User: What is the target, and what is its binding site like?

Target sequence: MNNDILLELYKRQARIIFAYLIKCGCKTNDAEDIVQDSFVKAIEFMDGVDDDKICSWLFVVAMNNYKNRLKKKKIVTEISIYDDKFYRTIVSCNNVQQKVLQEEKKRYIEHCLNNLKEEYRMLLIFKYDLELSYKEISKLIGFSENVVKTYLYRARNKFKEIWRKEYNGKNR

Starting minibinder: MPEQLFEIFEEVEKLLPLIDEAAQDELMSGVMKFRLEYVSSGDPEGVYQAMKRFVERIRRRGEQ

This is the structural model for those sequences.
Amino acid sequence: MNNDILLELYKRQARIIFAYLIKCGCKTNDAEDIVQDSFVKAIEFMDGVDDDKICSWLFVVAMNNYKNRLKKKKIVTEISIYDDKFYRTIVSCNNVQQKVLQEEKKRYIEHCLNNLKEEYRMLLIFKYDLELSYKEISKLIGFSENVVKTYLYRARNKFKEIWRKEYNGKNR
Amino acid sequence: MPEQLFEIFEEVEKLLPLIDEAAQDELMSGVMKFRLEYVSSGDPEGVYQAMKRFVERIRRRGEQ
Repeated sequence: MNNDILLELYKRQARIIFAYLIKCGCKTNDAEDIVQDSFVKAIEFMDGVDDDKICSWLFVVAMNNYKNRLKKKKIVTEISIYDDKFYRTIVSCNNVQQKVLQEEKKRYIEHCLNNLKEEYRMLLIFKYDLELSYKEISKLIGFSENVVKTYLYRARNKFKEIWRKEYNGKNR
Repeated sequence: MPEQLFEIFEEVEKLLPLIDEAAQDELMSGVMKFRLEYVSSGDPEGVYQAMKRFVERIRRRGEQ
């Protein structure tokens, strides 16, 4: 395997995986350790793996490592979204004048994300918070762009459903 | 070793347009869970076979 190609794939994947772990509530030092440990573990099985498939393999190894650390520490994580752009893009709502409500909206967005299926939450974060292209997401999860588009559409609709229920309303 | 995961991904990709939305959601959720187990399992062949059986069960329900 060409060492320059491997290093470049590592740098790119490391940035994406690190950013995602931070959004999932992982602390900086833990996210750095997970990314580094996952790359080391992934190398053991990279003989003969196509360059095109290395991205999804590294991501799977990193997510497995992260989840094992959560189980070991018995930690419940919270999604952290700091960008109002995420909300406006998903719900097609734009209100530049509501700075005062931004902290409250952020809490509701994070709550809605935490109530989604993990795969829907992951896709929304990839596309609308980390601003990955469909092609980049396709490489990370190992499915075609068409599958990515279909599941993002469902994830958006499910998010809107939860948002309407929780934000508009009825307290039970 | 990762070849088994990519084989399953290809099968899943071919199956998705042939089944209804509920089956699609079940298939994707299950495959996403199995792929993580495959990486850390002491029996990756067993996990791979479980993934194959799961995919086939979804396929058969879609044909009925």

Advisor: The target is a Eubacteriales RNA polymerase sigma factor, or possibly one domain of it. Its largely helical site has hydrophobic patches around F45, W57 and V60 and around F143, V147 and Y151, alongside charged residues such as K67, E118 and R154. All structures and binding outcomes here come from computation, not experiment.

User: Each mutant makes swaps in the template, the best binder so far. How does V31A+F54H fare?

Advisor: It is a better predicted binder and becomes the template. A31 in helix 2 only grazes target F143, as valine does, and position 54 in helix 3 stays off the interface. Binder L5, F6 and R35 gain contacts while V39 loses some, but neither swap can be credited alone.

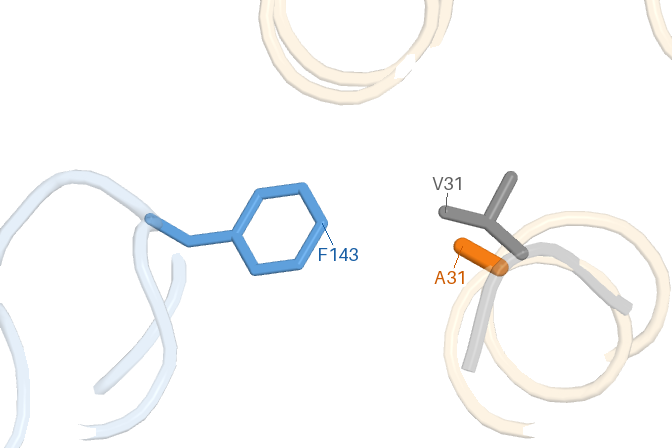
V31A beside target F143, with the old side chain gray, the new one orange and target residues blue. These views use one predicted model apiece and draw its polar contacts as dashes; the discussion ignores those that don't recur across predictions.

User: What about F9Y+E13D+D25Y?

Advisor: The predicted effect is strongly negative, and the mutant cannot be placed reliably. In the template, E13 hydrogen-bonds to target S144, while D25 bonds to target Y120 and pairs with R154. Disrupting either polar attachment could be responsible.

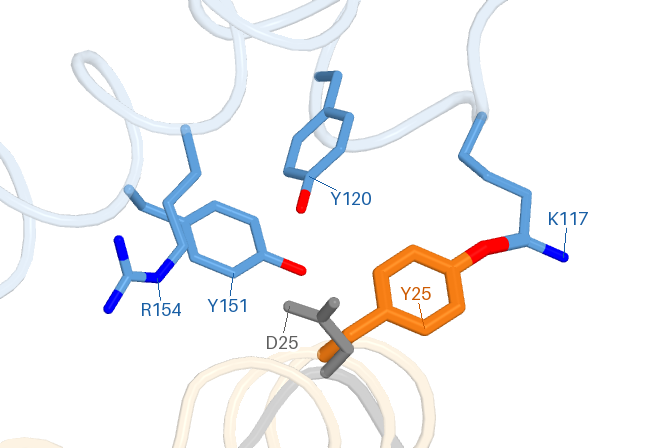
D25Y among target K117, Y120, Y151 and R154.

User: And E13Y alone?

Advisor: It is expected to reduce affinity greatly, with no dependable binding geometry. Tyrosine on helix 1 probably cannot reproduce glutamate's hydrogen bonds to the backbone and side chain of target S144.

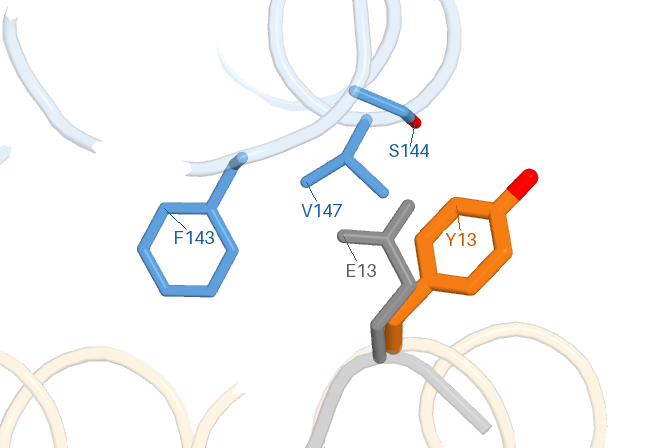
E13Y near target F143, S144 and V147.

User: What does Q4M+F9Y+A31V do?

Advisor: It outperforms by a wide margin in silico and becomes the template, restoring V31. Y9 lies against target G142 and F143 as phenylalanine does, and position 4 makes no lasting contact. Binder Y38 now meets target W57, and V39 regains target V60 and V61. Better hydrophobic seating may contribute, though no swap is isolated.

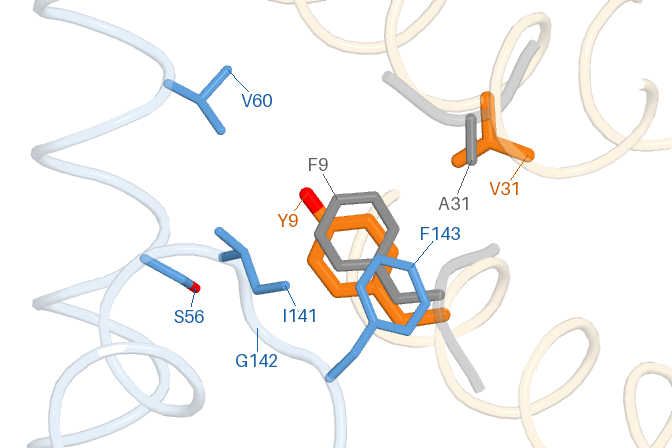
F9Y+A31V with target V60, I141, G142 and F143.

User: How about R35E+L36E?

Advisor: This is a much poorer predicted binder. In helix 2, E35 loses arginine's hydrogen bond to the target I141 backbone. E36 gains a salt bridge to target K67, but gives up M63 and N64 and approaches the like-charged E118. Either swap could carry the cost.

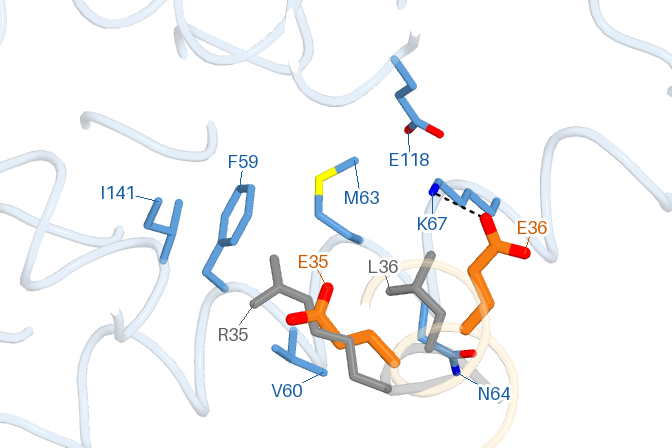
R35E+L36E facing target M63, N64, K67, E118 and I141.

User: What happens with E21D?

Advisor: It is predicted to be harmful. The shorter acid in helix 2 still touches target R154 and keeps the salt bridge, so the contacts do not explain the drop.

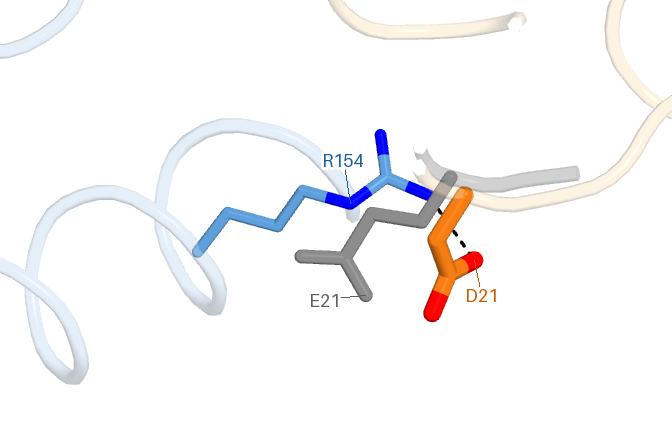
E21D beside target R154.

User: And L5K+Y9Q?

Advisor: It underperforms badly in silico. L5 rests against target W57, whereas lysine finds no stable partner. Q9 stays by target G142 and F143 and adds a hydrogen bond to the G142 backbone. Losing hydrophobic surface from helix 1 plausibly outweighs that bond.

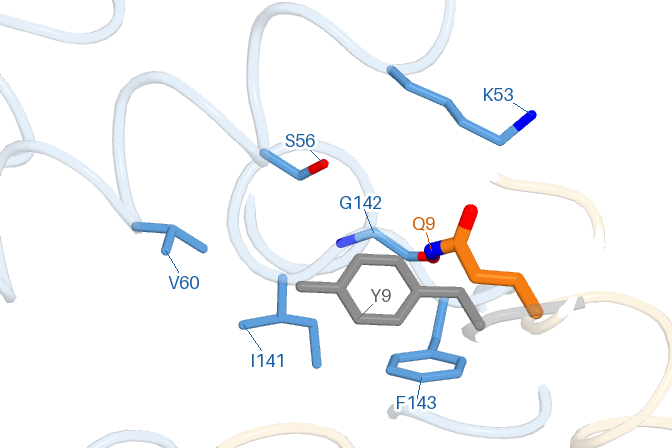
Y9Q near target I141, G142 and F143.

User: How does E21Q+L36W compare?

Advisor: It is predicted to be harmless, with no clear gain, so the template stays. Q21 touches target R154 without a salt bridge. Tryptophan extends to target F59, V60 and E118, while binder Y38 and V39 lose contacts. The changes may cancel or each matter little.

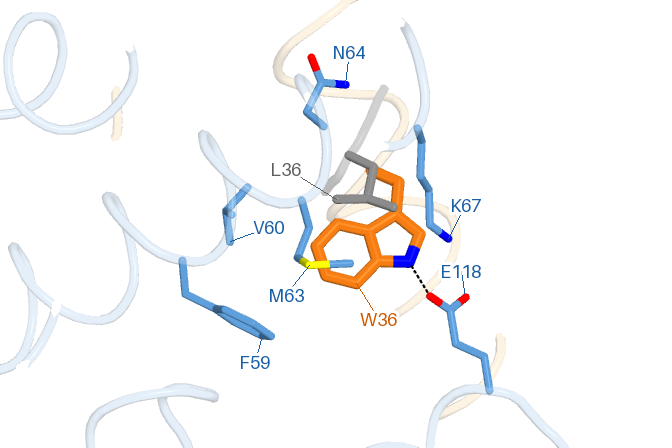
L36W among target F59, V60, M63, K67 and E118.

User: What about F6E+S29N+L36Q?

Advisor: The mutant is expected to reduce affinity sharply. E6 forms a salt bridge with target K53, and Q36 bonds to the target backbone at V60 and N64. However, Q36 leaves target M63 and K67, and N29 loses serine's hydrogen bond to target E119. The new polar links apparently do not compensate.

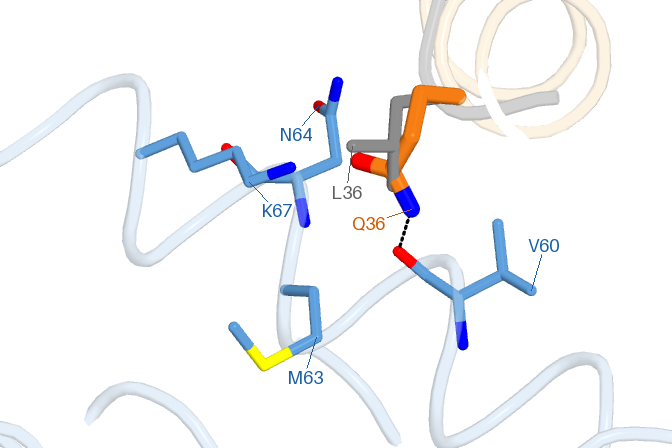
L36Q with target V60, M63, N64 and K67.

User: And E13I+L36I?

Advisor: The predicted effect is very negative, and no trustworthy complex emerges. Isoleucine's side chain cannot replace E13's hydrogen bonds to target S144, a likely cause, though altered branching at position 36 may contribute.

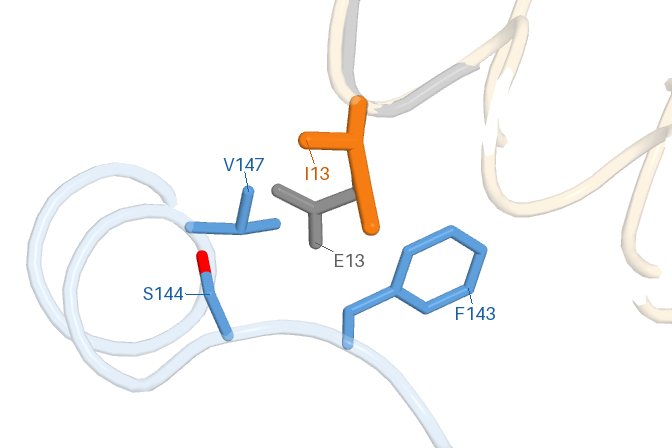
E13I overlaid on the template's pose, near target F143, S144 and V147.

User: What does Y9Q+E13T give?

Advisor: It gives a poorer predicted binder. Q9 keeps target F143 but loses G142, while the short T13 only brushes F143 and no longer bonds to S144. Both probably loosen helix 1's hold on this target loop.

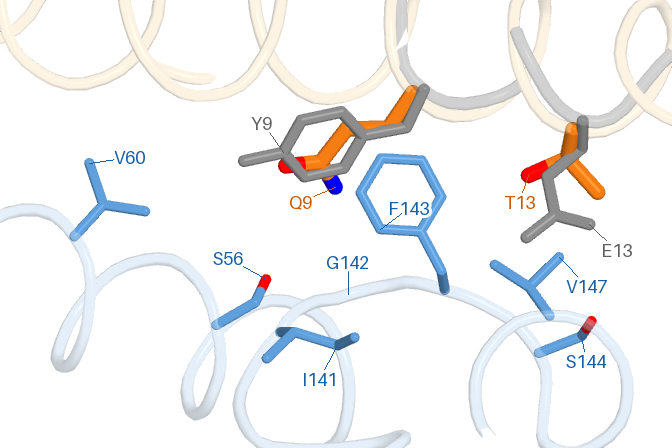
Y9Q+E13T beside target G142, F143 and S144.

User: How about E21A?

Advisor: The predicted effect is about neutral, and the template is unchanged. Alanine loses the salt bridge and scarcely reaches target R154, suggesting that this pairing is dispensable, perhaps because binder Q24 and D25 also engage that arginine.

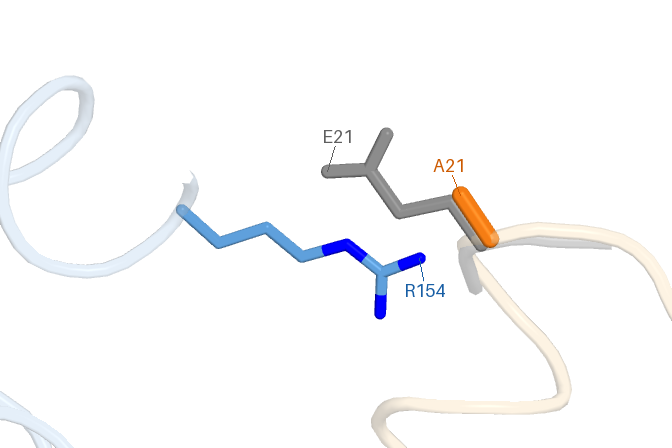
E21A next to target R154.

User: And E13L+L16W?

Advisor: It is predicted to be very harmful, leaving the binder's placement uncertain. Leucine removes the carboxylate that bonds to target S144, and tryptophan may be too bulky where L16 meets target V147.

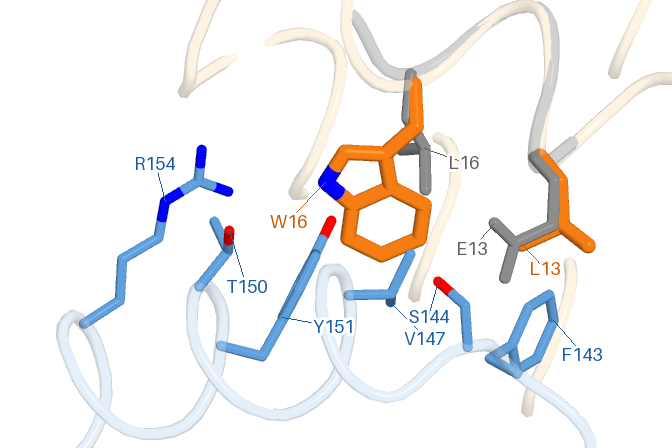
E13L+L16W overlaid on the template's pose, with target S144, V147 and Y151.

User: What happens with Q24L+S29E?

Advisor: It underperforms heavily in silico. L24 touches target T150 but forfeits position 24's hydrogen bonds to Y151 and R154. E29 trades a hydrogen bond with target E119 for a salt bridge with K117. Helix 2's original polar network seems the better fit.

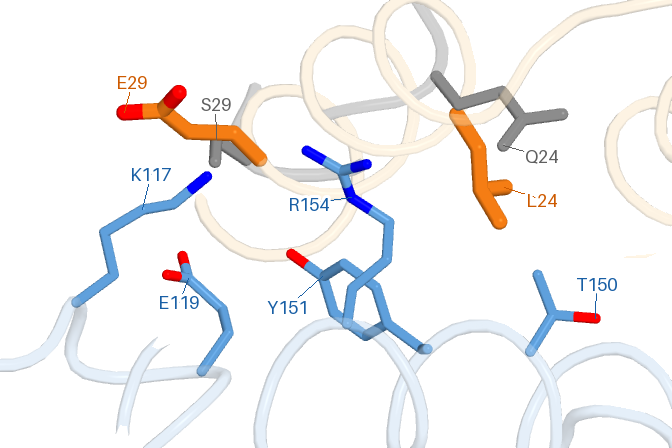
Q24L+S29E among target K117, E119, T150, Y151 and R154.

User: How does D25E+V55I fare?

Advisor: It is expected to enhance affinity, and both swaps enter the template. E25 keeps the links to target Y120 and R154 and adds a salt bridge to K117. Position 55 in helix 3 stays clear of the target, so glutamate's longer reach is the likelier, though unproven, explanation.

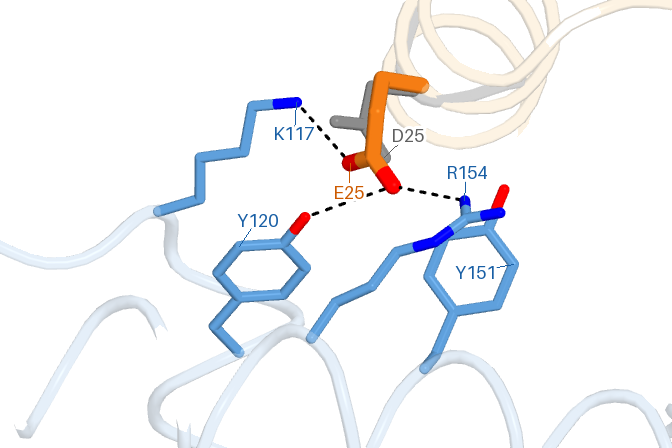
D25E with target K117, Y120 and R154.

User: What about V12F?

Advisor: The predicted effect is negative. The ring on helix 1 reaches target V147 as well as F143, but binder E13 loses its contact with F143. The added bulk may crowd its neighbour.

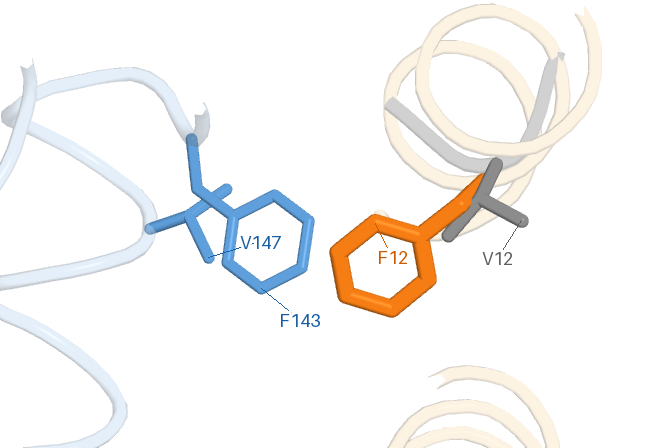
V12F beside target F143 and V147.

User: And L5R+L36W?

Advisor: This is a far poorer predicted binder. R5 leaves target W57, and binder P2 loses target F45 and W57. W36 adds target V60 but drops N64. Since L36W is tolerated alongside E21Q, suspicion falls on the charge at position 5.

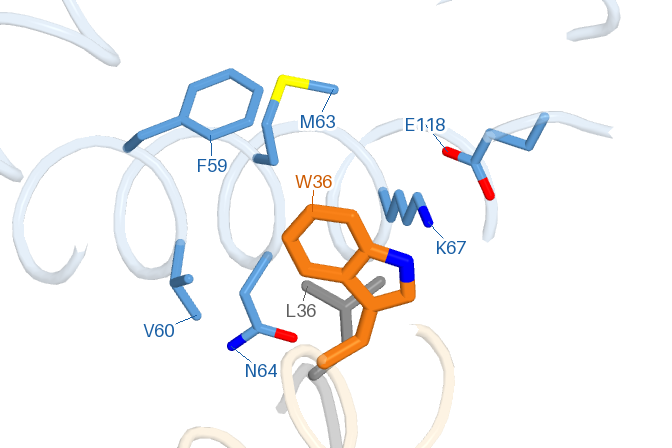
L36W near target V60, M63, N64 and K67.

User: What does P2W+R35V do?

Advisor: It is expected to reduce affinity severely, with no credible docked arrangement. P2 nestles against target F45 and W57, where tryptophan may not fit, and valine may fall short of R35's partner, target V60. Their effects cannot be separated.

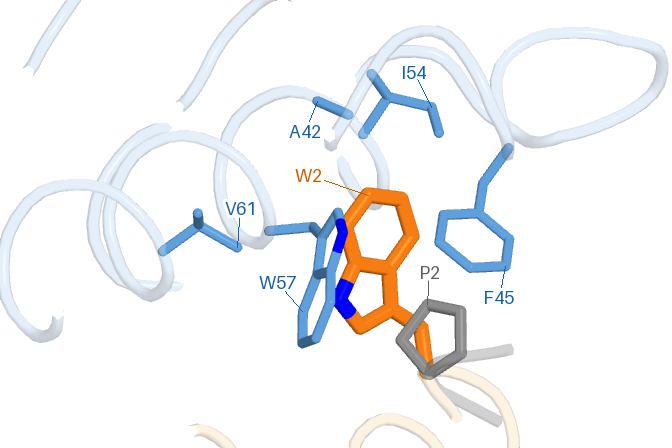
P2W overlaid on the template's pose, near target F45, W57 and V61.

User: How about L36D?

Advisor: It is predicted to be helpful and joins the template. Aspartate gives up leucine's contact with target M63, retains the backbone hydrogen bond to N64 and forms a salt bridge with K67. That attraction seems to outweigh the like charge of nearby target E118, while binder R35 takes over the M63 contact.

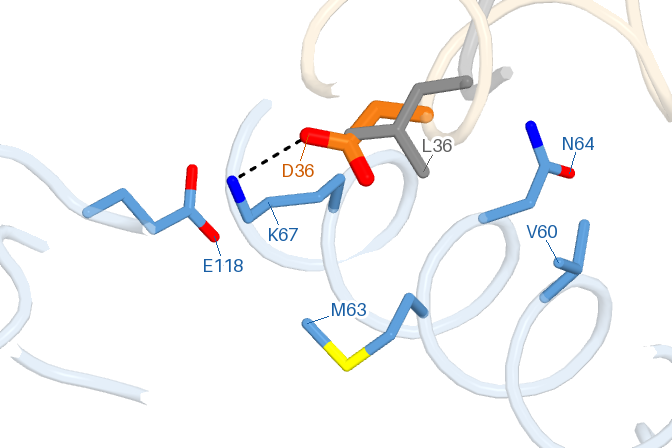
L36D among target M63, N64, K67 and E118.

User: Which design is best overall?

Advisor: The one carrying Q4M+F9Y+D25E+L36D+F54H+V55I is a far better predicted binder than the start, with a confidently modelled interface.

Final sequence: MPEMLFEIYEEVEKLLPLIDEAAQEELMSGVMKFRDEYVSSGDPEGVYQAMKRHIERIRRRGEQ

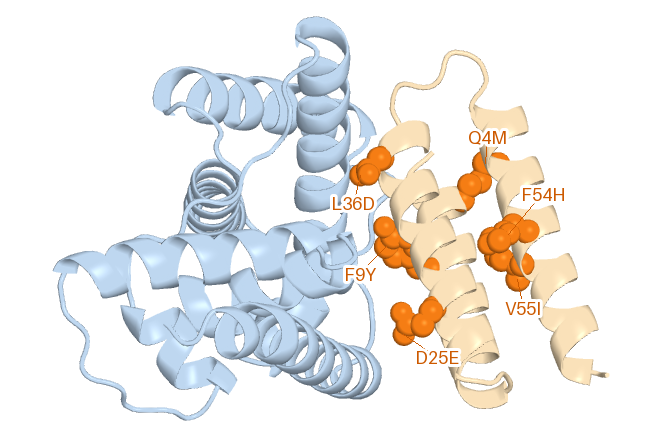
The final complex, with the target pale blue, the binder pale orange and side chains that differ from the start as orange spheres.

User: So what does this target want from a binder?

Advisor: On helix 1, the predictions favor nonpolar P2, L5 and F6 around target W57, then an aromatic at position 9 and a compact V12 against target F143. They also favor E13 bonding to target S144: every mutant replacing it fares worse, though only E13Y tests it alone.

On helix 2, they favor Q24 and S29 as hydrogen-bonding partners, glutamate at 25 spanning target K117 and R154, and aspartate at 36 facing target K67. R35 seems worth keeping, while position 21 tolerates alanine but fares worse with aspartate.

They argue against extra bulk at 12 and, from combined swaps only, against positive charge at 5, glutamine at 9 and tryptophan at 2 or 16. A new salt bridge does not by itself ensure a predicted gain, especially when existing hydrogen bonds or hydrophobic contacts are lost.